User: The target is the molybdopterin synthase sulfur carrier subunit from Chitinophagaceae.

Target sequence: MQSFFRVKGQMMETTILFFGQLTDITGKSSIVFDTTGIQDTDQLKEKLYETYPALRNSKYIIAIDKELIAQAGKIKPGATIAFLPPFSGG

Starting nanobody, numbered sequentially: QVQLQESGGGLVQAGGSLRLSCAASERLSSIAAMGWFRQGPGKEREFAAAIALKLDIRYYADSVKGRFTISRDNDKNTVYLQMNSLKPDDTAVYYCAAGLKLRSWLLDRESEYDYWGQGTQVTVSS

Modelled complex:
């Protein structure tokens, strides 16, 4: 834990993709997000809600590196994370 | 309208591997998702694995995660289920399913799939 006393840690960036109507909330289909210190997708959600509050009340499913997850998933360096609406309007 | 033909089932010892194939009568580009479901003795049919073909997004049941891999070959209109580290509890009839339209990302729901194969038996002996 003492490595967390340092003023400098390793920077980590994660590509986050938004699909369908979720782009109406974010205004973007893709962002590069600072995920330094974020260990899993539950923590990622909370950080994203700080920037995109409406996302908190939206329905979505998460994929990490093209694999859907049902529960919180660990975020590895270089991962791509997709936020997918559970329904694709037709 | 879409015909699905499963193959590759059989008898295998615990710890072994099998690869199931599901050949579709239509091009995979015209299919939104394909999935594998299984029904063990005395059990309800349950989800195993699926692929959303357009975005190449995969989903696995917890019971097979890390052991099963779904893949595809567009040229052969075929989806595969590679099953490694097989256990007796994997004994089941395995059904291939195809959905022409993706109504949701809930790929583990049978209601997402319009066409079903006849099933192929996988038996894992201890």
């Amino acid at each position: 834990m003492q490595s967390f006393f340092r003023v400098k840690g390793q920077m980590m960036e994660t590509t986050i993709l938004f699909f369908g109507q979720l782009t109406d909330i974010t205004g973007k289909s893709s962002i590069v997000f600072d995920t330094t210190g974020i260990q899993d997708t539950d923590q990622l959600k909370e950080k994203l809600y700080e920037t995109y509050p409406a996302l908190r009340n939206s329905k979505y499913i998460i994929a990490i590196d093209k694999e859907l997850i049902a529960q919180a998933g660990k975020i590895k360096p270089g991962a791509t994370i997709a936020f997918l609406p559970p329904f694709s309007g037709g | 309208q879409v015909q699905l033909q499963e193959s590759g089932g059989g008898l295998v010892q615990a710890g072994g591997s099998l690869r199931l194939s599901c050949a579709a009568s239509e091009r995979l580009s015209s299919i939104a998702a394909m999935g594998w479901f299984r029904q063990g003795p005395g059990k309800e049919r349950e989800f195993a694995a699926a692929i959303a073909l357009k975005l190449d997004i995969r989903y696995y049941a917890d019971s097979v995660k890390g052991r099963f891999t779904i893949s595809r070959d567009n040229d052969k209109n075929t989806v595969y289920l590679q099953m490694n580290s097989l256990k007796p509890d994997d004994t089941a009839v395995y059904y291939c399913a195809a959905g022409l339209k993706l109504r949701s990302w809930l790929l583990d729901r049978e209601s997402e799939y319009d066409y079903w194969g006849q099933g192929t038996q996988v038996t894992v002996s201890s």

Expert: All structures and binding effects here are computed predictions, which may be mistaken.

User: What do G99A and E110R do together in the nanobody's CDR3?

Expert: The mutant ranks higher than the start and becomes the reference, the best design so far. Neither position holds a steady target contact before or after, so contacts don't explain the gain, and neither change can be credited alone.

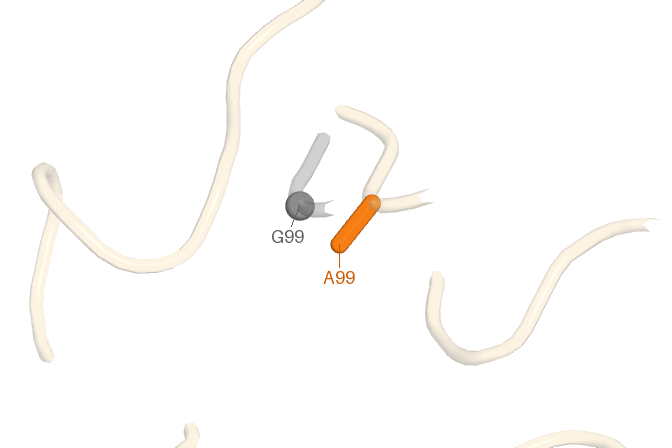
G99A, with no target residue near enough to draw; close-ups show old side chains in gray, new ones in orange and target residues in blue. Only one of the repeated predictions is pictured each time, with dashes for its possible hydrogen bonds; the text goes by what most predictions agree on, which may be fewer bonds.

User: What about L106P in the same loop?

Expert: It ranks far lower. L106 has no stable contact to lose, yet the mutant cannot be placed reliably on the target. Proline restricts the backbone and may distort the loop between binder residues W105 and L107, which both touch the target.

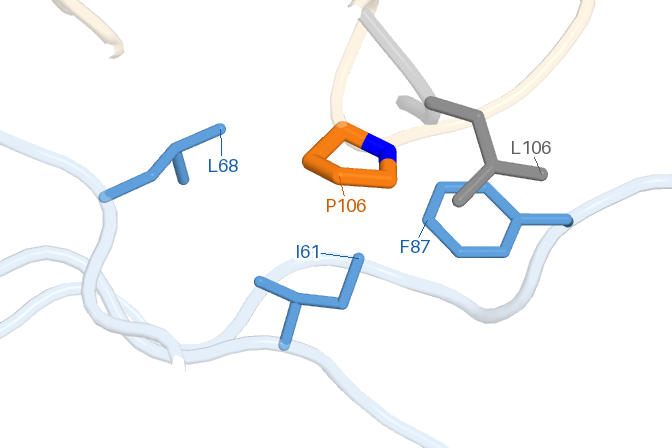
L106P overlaid on the reference pose, near target I61, L68 and F87.

User: And L106E?

Expert: The ranking is essentially unchanged, so the reference stays. Glutamate, like leucine, makes no lasting contact, suggesting that this position needn't be hydrophobic.

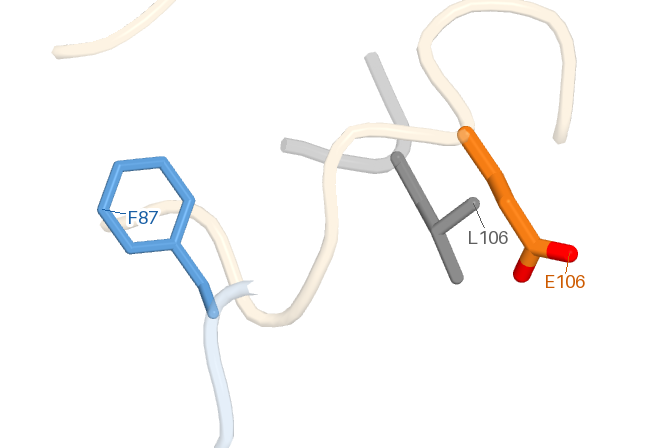
L106E beside target F87.

User: How does K54E in CDR2 fare?

Expert: It is predicted to boost binding and joins the reference. The charge reverses, but neither side chain engages the target steadily, leaving the cause unclear.

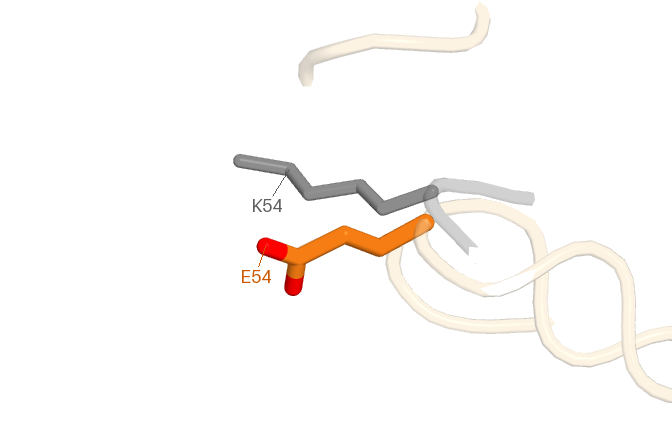
K54E, with no target residue close enough to show.

User: What does A32G do in CDR1?

Expert: This mutant ranks higher and becomes the reference. Neither residue has a steady target contact. Glycine's flexibility might help the loop settle, but that is conjecture.

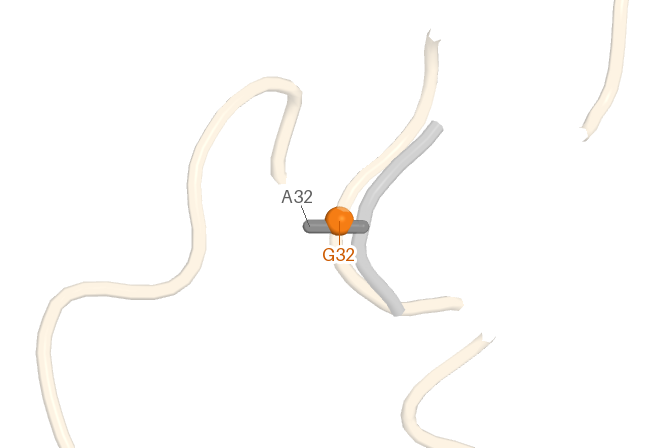
A32G, with no target residue in drawing range.

User: What happens with L55I in CDR2?

Expert: It is predicted to diminish binding sharply. L55 rests against target F19, whereas the mutant finds no dependable binding position. Isoleucine is similarly hydrophobic but branches closer to the backbone, so shape probably matters here.

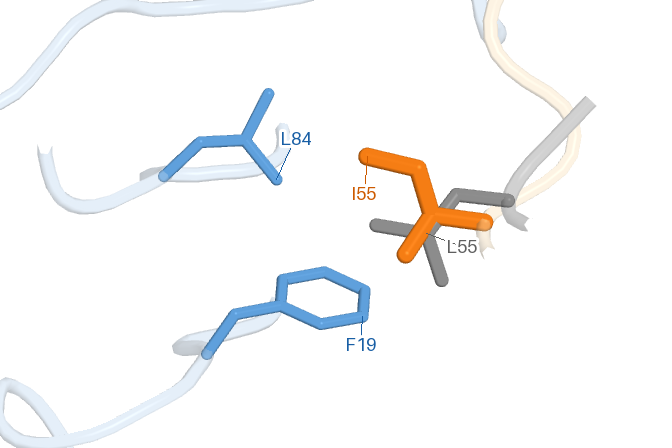
L55I with target F19 and L84.

User: And L102F in CDR3?

Expert: It ranks lower. L102 lies against target F87, while F102 instead touches target S88 and hydrogen-bonds to it through the backbone. Binder S104 picks up F87, W105 trades F87 for P86, and L107 loses target L68. The larger ring seems to shift the loop away from useful hydrophobic contacts.

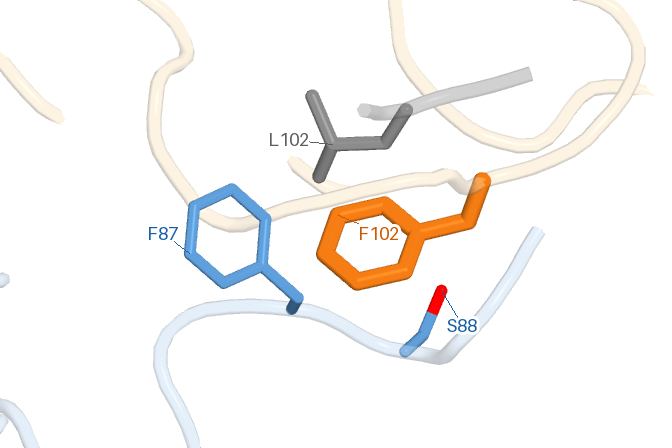
L102F with target F87 and S88.

User: What about L102A?

Expert: That ranks far lower, with no trustworthy pose. Alanine is probably too short to replace leucine against target F87. With phenylalanine also falling behind, a medium-sized hydrophobic side chain appears to fit best.

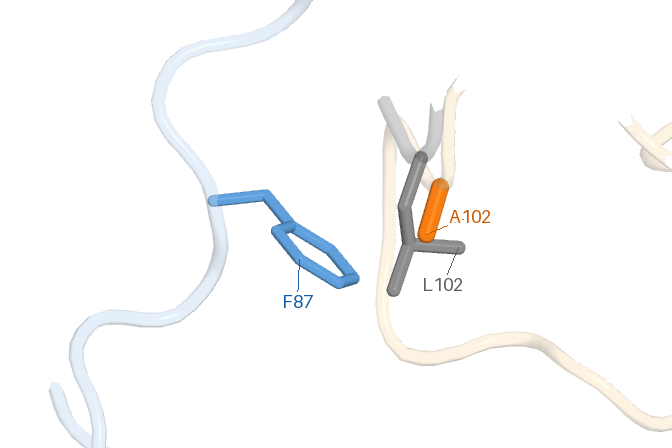
L102A beside target F87.

User: How do L55Y and I57T do together in CDR2?

Expert: The pair is predicted to diminish binding greatly. Y55 keeps target F19 and also reaches L84 and F87. I57 touches target K66 and L68, but the smaller, more polar T57 retains only L68. Either change could be responsible, and added contacts evidently don't guarantee a better design.

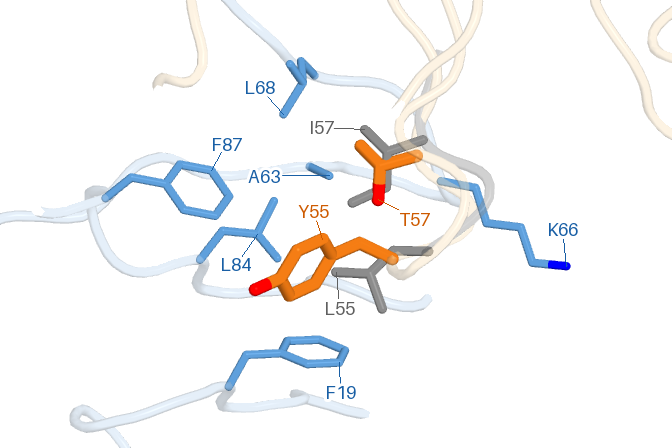
L55Y and I57T with target F19, A63, K66, L68, L84 and F87.

User: What does Y59P do in CDR2?

Expert: The mutant ranks much lower. Y59 leans on target L68, and with proline no convincing pose emerges. Losing the ring may hurt, and proline may also bend the backbone beside binder R58, which hydrogen-bonds to the target.

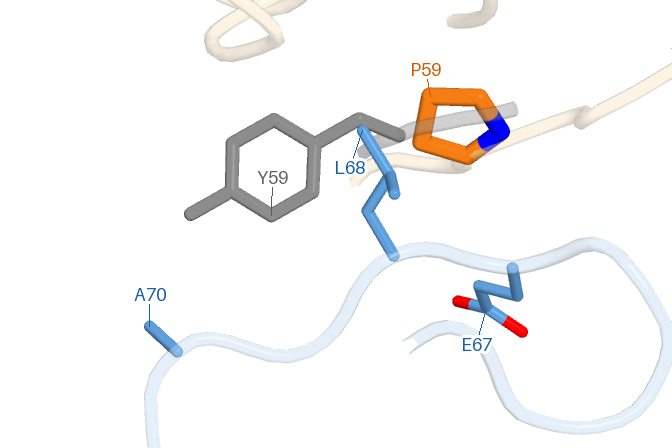
Y59P with target E67, L68 and A70.

User: And Y59N?

Expert: It ranks lower. N59 still touches target L68, but a small polar amide probably covers that leucine less well than an aromatic ring does.

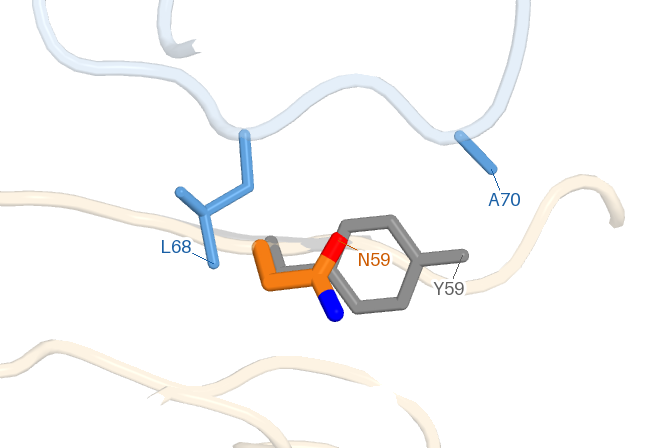
Y59N with target L68 and A70.

User: What about R58T next door?

Expert: Predicted binding is diminished. Both residues form backbone-to-backbone hydrogen bonds with target K66 and L68, and threonine adds a bond to the K66 backbone. With nothing visibly lost, the contacts don't account for the drop.

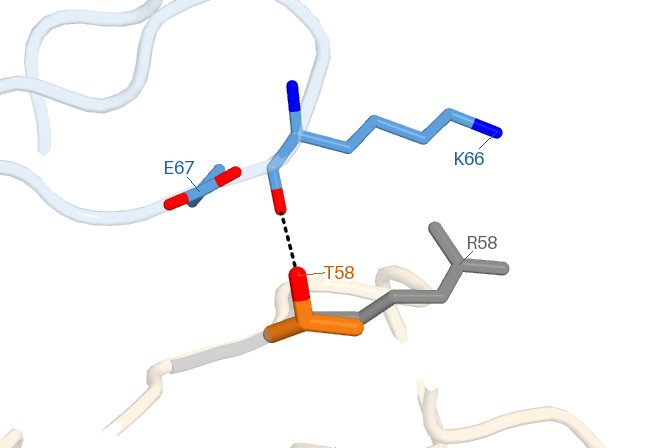
R58T with target K66 and E67.

User: How does K101E in CDR3 compare?

Expert: It ranks about level with the reference and isn't adopted. Neither residue contacts the target consistently, and the charge here seems to matter little.

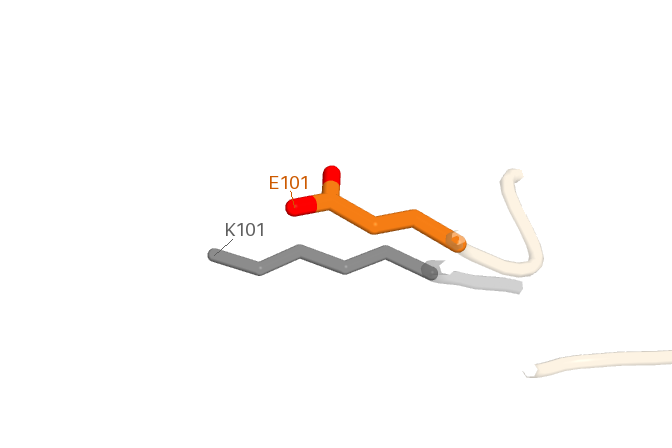
K101E, with no target residue near enough to appear.

User: What happens with L106R?

Expert: It is predicted to boost binding and is carried into the reference. Arginine makes no steady target contact, just like leucine. An electrostatic or loop-shape effect is possible, but since glutamate is neutral in outcome here, a simple charge explanation is uncertain.

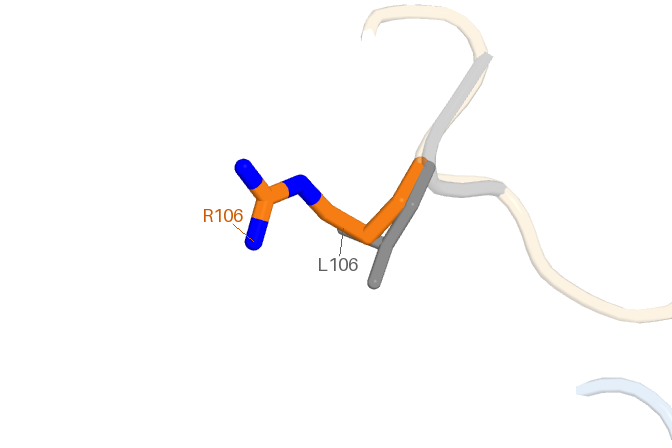
L106R, with no target residue within drawing distance.

User: And S104Y in the same loop?

Expert: This mutant ranks far lower. S104 only grazes target F87, whereas tyrosine settles against it. Binder L102 loses F87 and turns to target S88, with a backbone hydrogen bond, while W105 gains P86. As with L102F, a bulky ring seems to disrupt the pairing of leucine with F87.

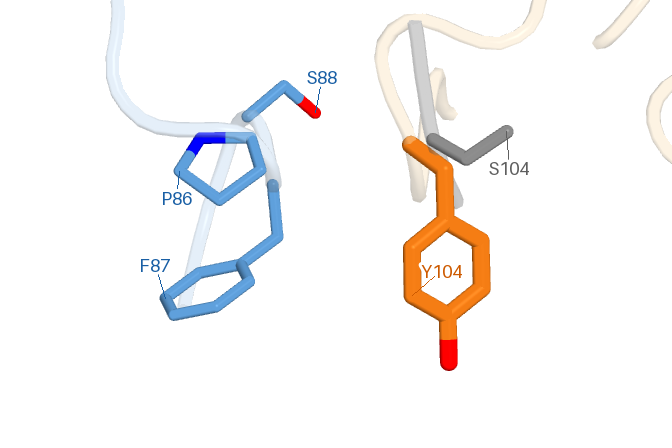
S104Y with target P86, F87 and S88.

User: What does R58L do?

Expert: It ranks lower. In the current reference, R58 also hydrogen-bonds to the backbone of target D65. Leucine preserves the backbone pairing with K66 and L68, but its nonpolar side chain cannot make the D65 bond, which may contribute to the drop.

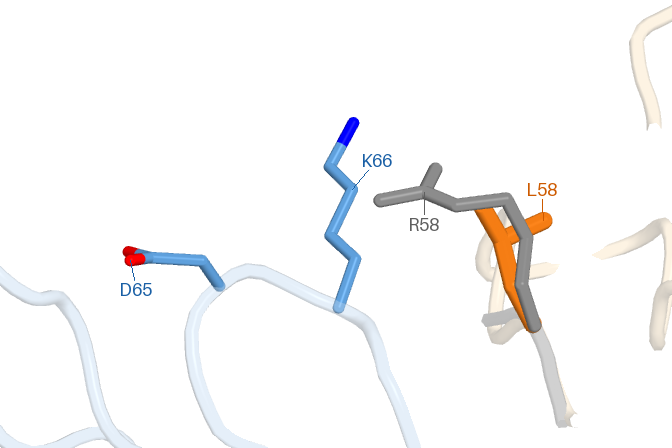
R58L with target D65 and K66.

User: And R58S?

Expert: This change is also predicted to diminish binding. The backbone pairing survives, serine adds a bond to the target K66 backbone, and binder I57 gains target A63, but the D65 bond disappears. Arginine's reach and charge may suit this spot near acidic D65 and E67. The D65 bond alone can't explain the preference, since R58T trails a reference that lacks it.

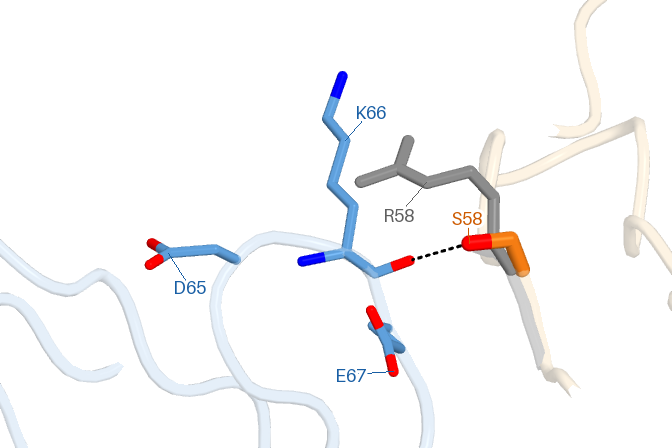
R58S with target D65, K66 and E67.

User: How do R58H and Y59V fare together?

Expert: They rank far lower. H58 keeps the backbone pairing but loses target D65. V59 still touches target L68, while binder L107 loses it. Poorer coverage of L68 may add to the cost of replacing arginine, though the two changes can't be separated.

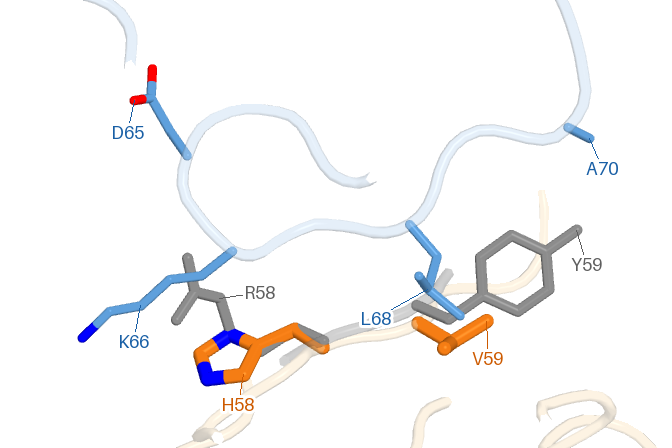
R58H and Y59V with target D65, K66, L68 and A70.

User: What about I57R?

Expert: It is predicted to diminish binding severely. I57 nestles against target K66, L68 and L84, while the mutant has no reliable pose. A long, positive side chain probably fits badly between two leucines and a lysine.

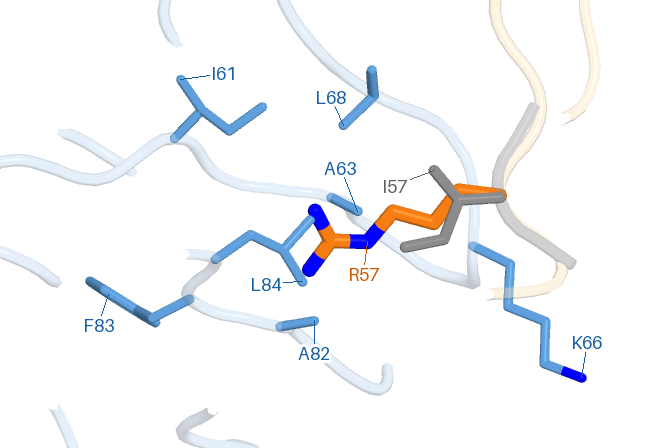
I57R overlaid on the reference pose, with target I61, A63, K66, L68, A82, F83 and L84.

User: Which design is best overall?

Expert: The reference carrying A32G, K54E, G99A, L106R and E110R ranks far higher than the start, and its predicted interface is moderately confident.

Final sequence: QVQLQESGGGLVQAGGSLRLSCAASERLSSIGAMGWFRQGPGKEREFAAAIALELDIRYYADSVKGRFTISRDNDKNTVYLQMNSLKPDDTAVYYCAAALKLRSWRLDRRSEYDYWGQGTQVTVSS

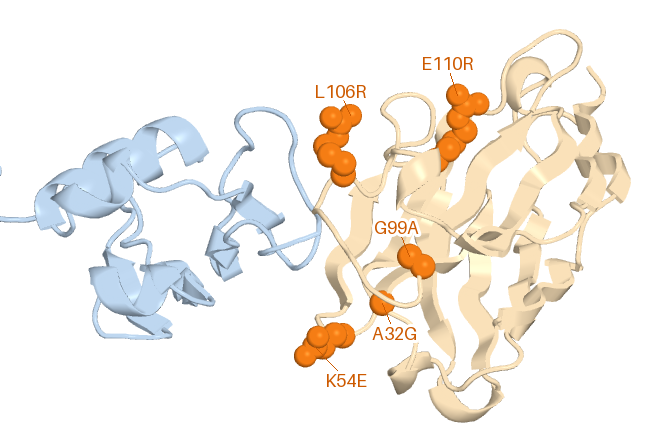
The whole final complex, with the target pale blue, the binder pale orange and side chains that differ from the start as orange spheres.

User: What does this target want from a binder?

Expert: The predictions favor close-fitting hydrophobic side chains alongside backbone pairing. In CDR2, that means leucine at 55 against target F19, isoleucine at 57 against K66, L68 and L84, and tyrosine at 59 over L68. Arginine is preferred at 58, where it pairs with the K66 and L68 backbone and reaches the D65 backbone.

In CDR3, they favor leucine at 102 against target F87 and a small residue at 104. Binder W105 touches target I61, L68, L84 and F87 and hydrogen-bonds to the P85 backbone, while L107 covers L68. Elsewhere, binder D56 forms a salt bridge with target K66, and framework Y60 rests on E67. No mutant tests W105, L107, D56 or Y60.

The predictions disfavor proline at 59 or 106, isoleucine at 55, arginine at 57, a small polar residue at 59, alanine at 102, and aromatic rings at 102 or 104. Every retained change lies at a position without steady target contact, so the favored approach is to preserve the contacting residues and vary their surroundings.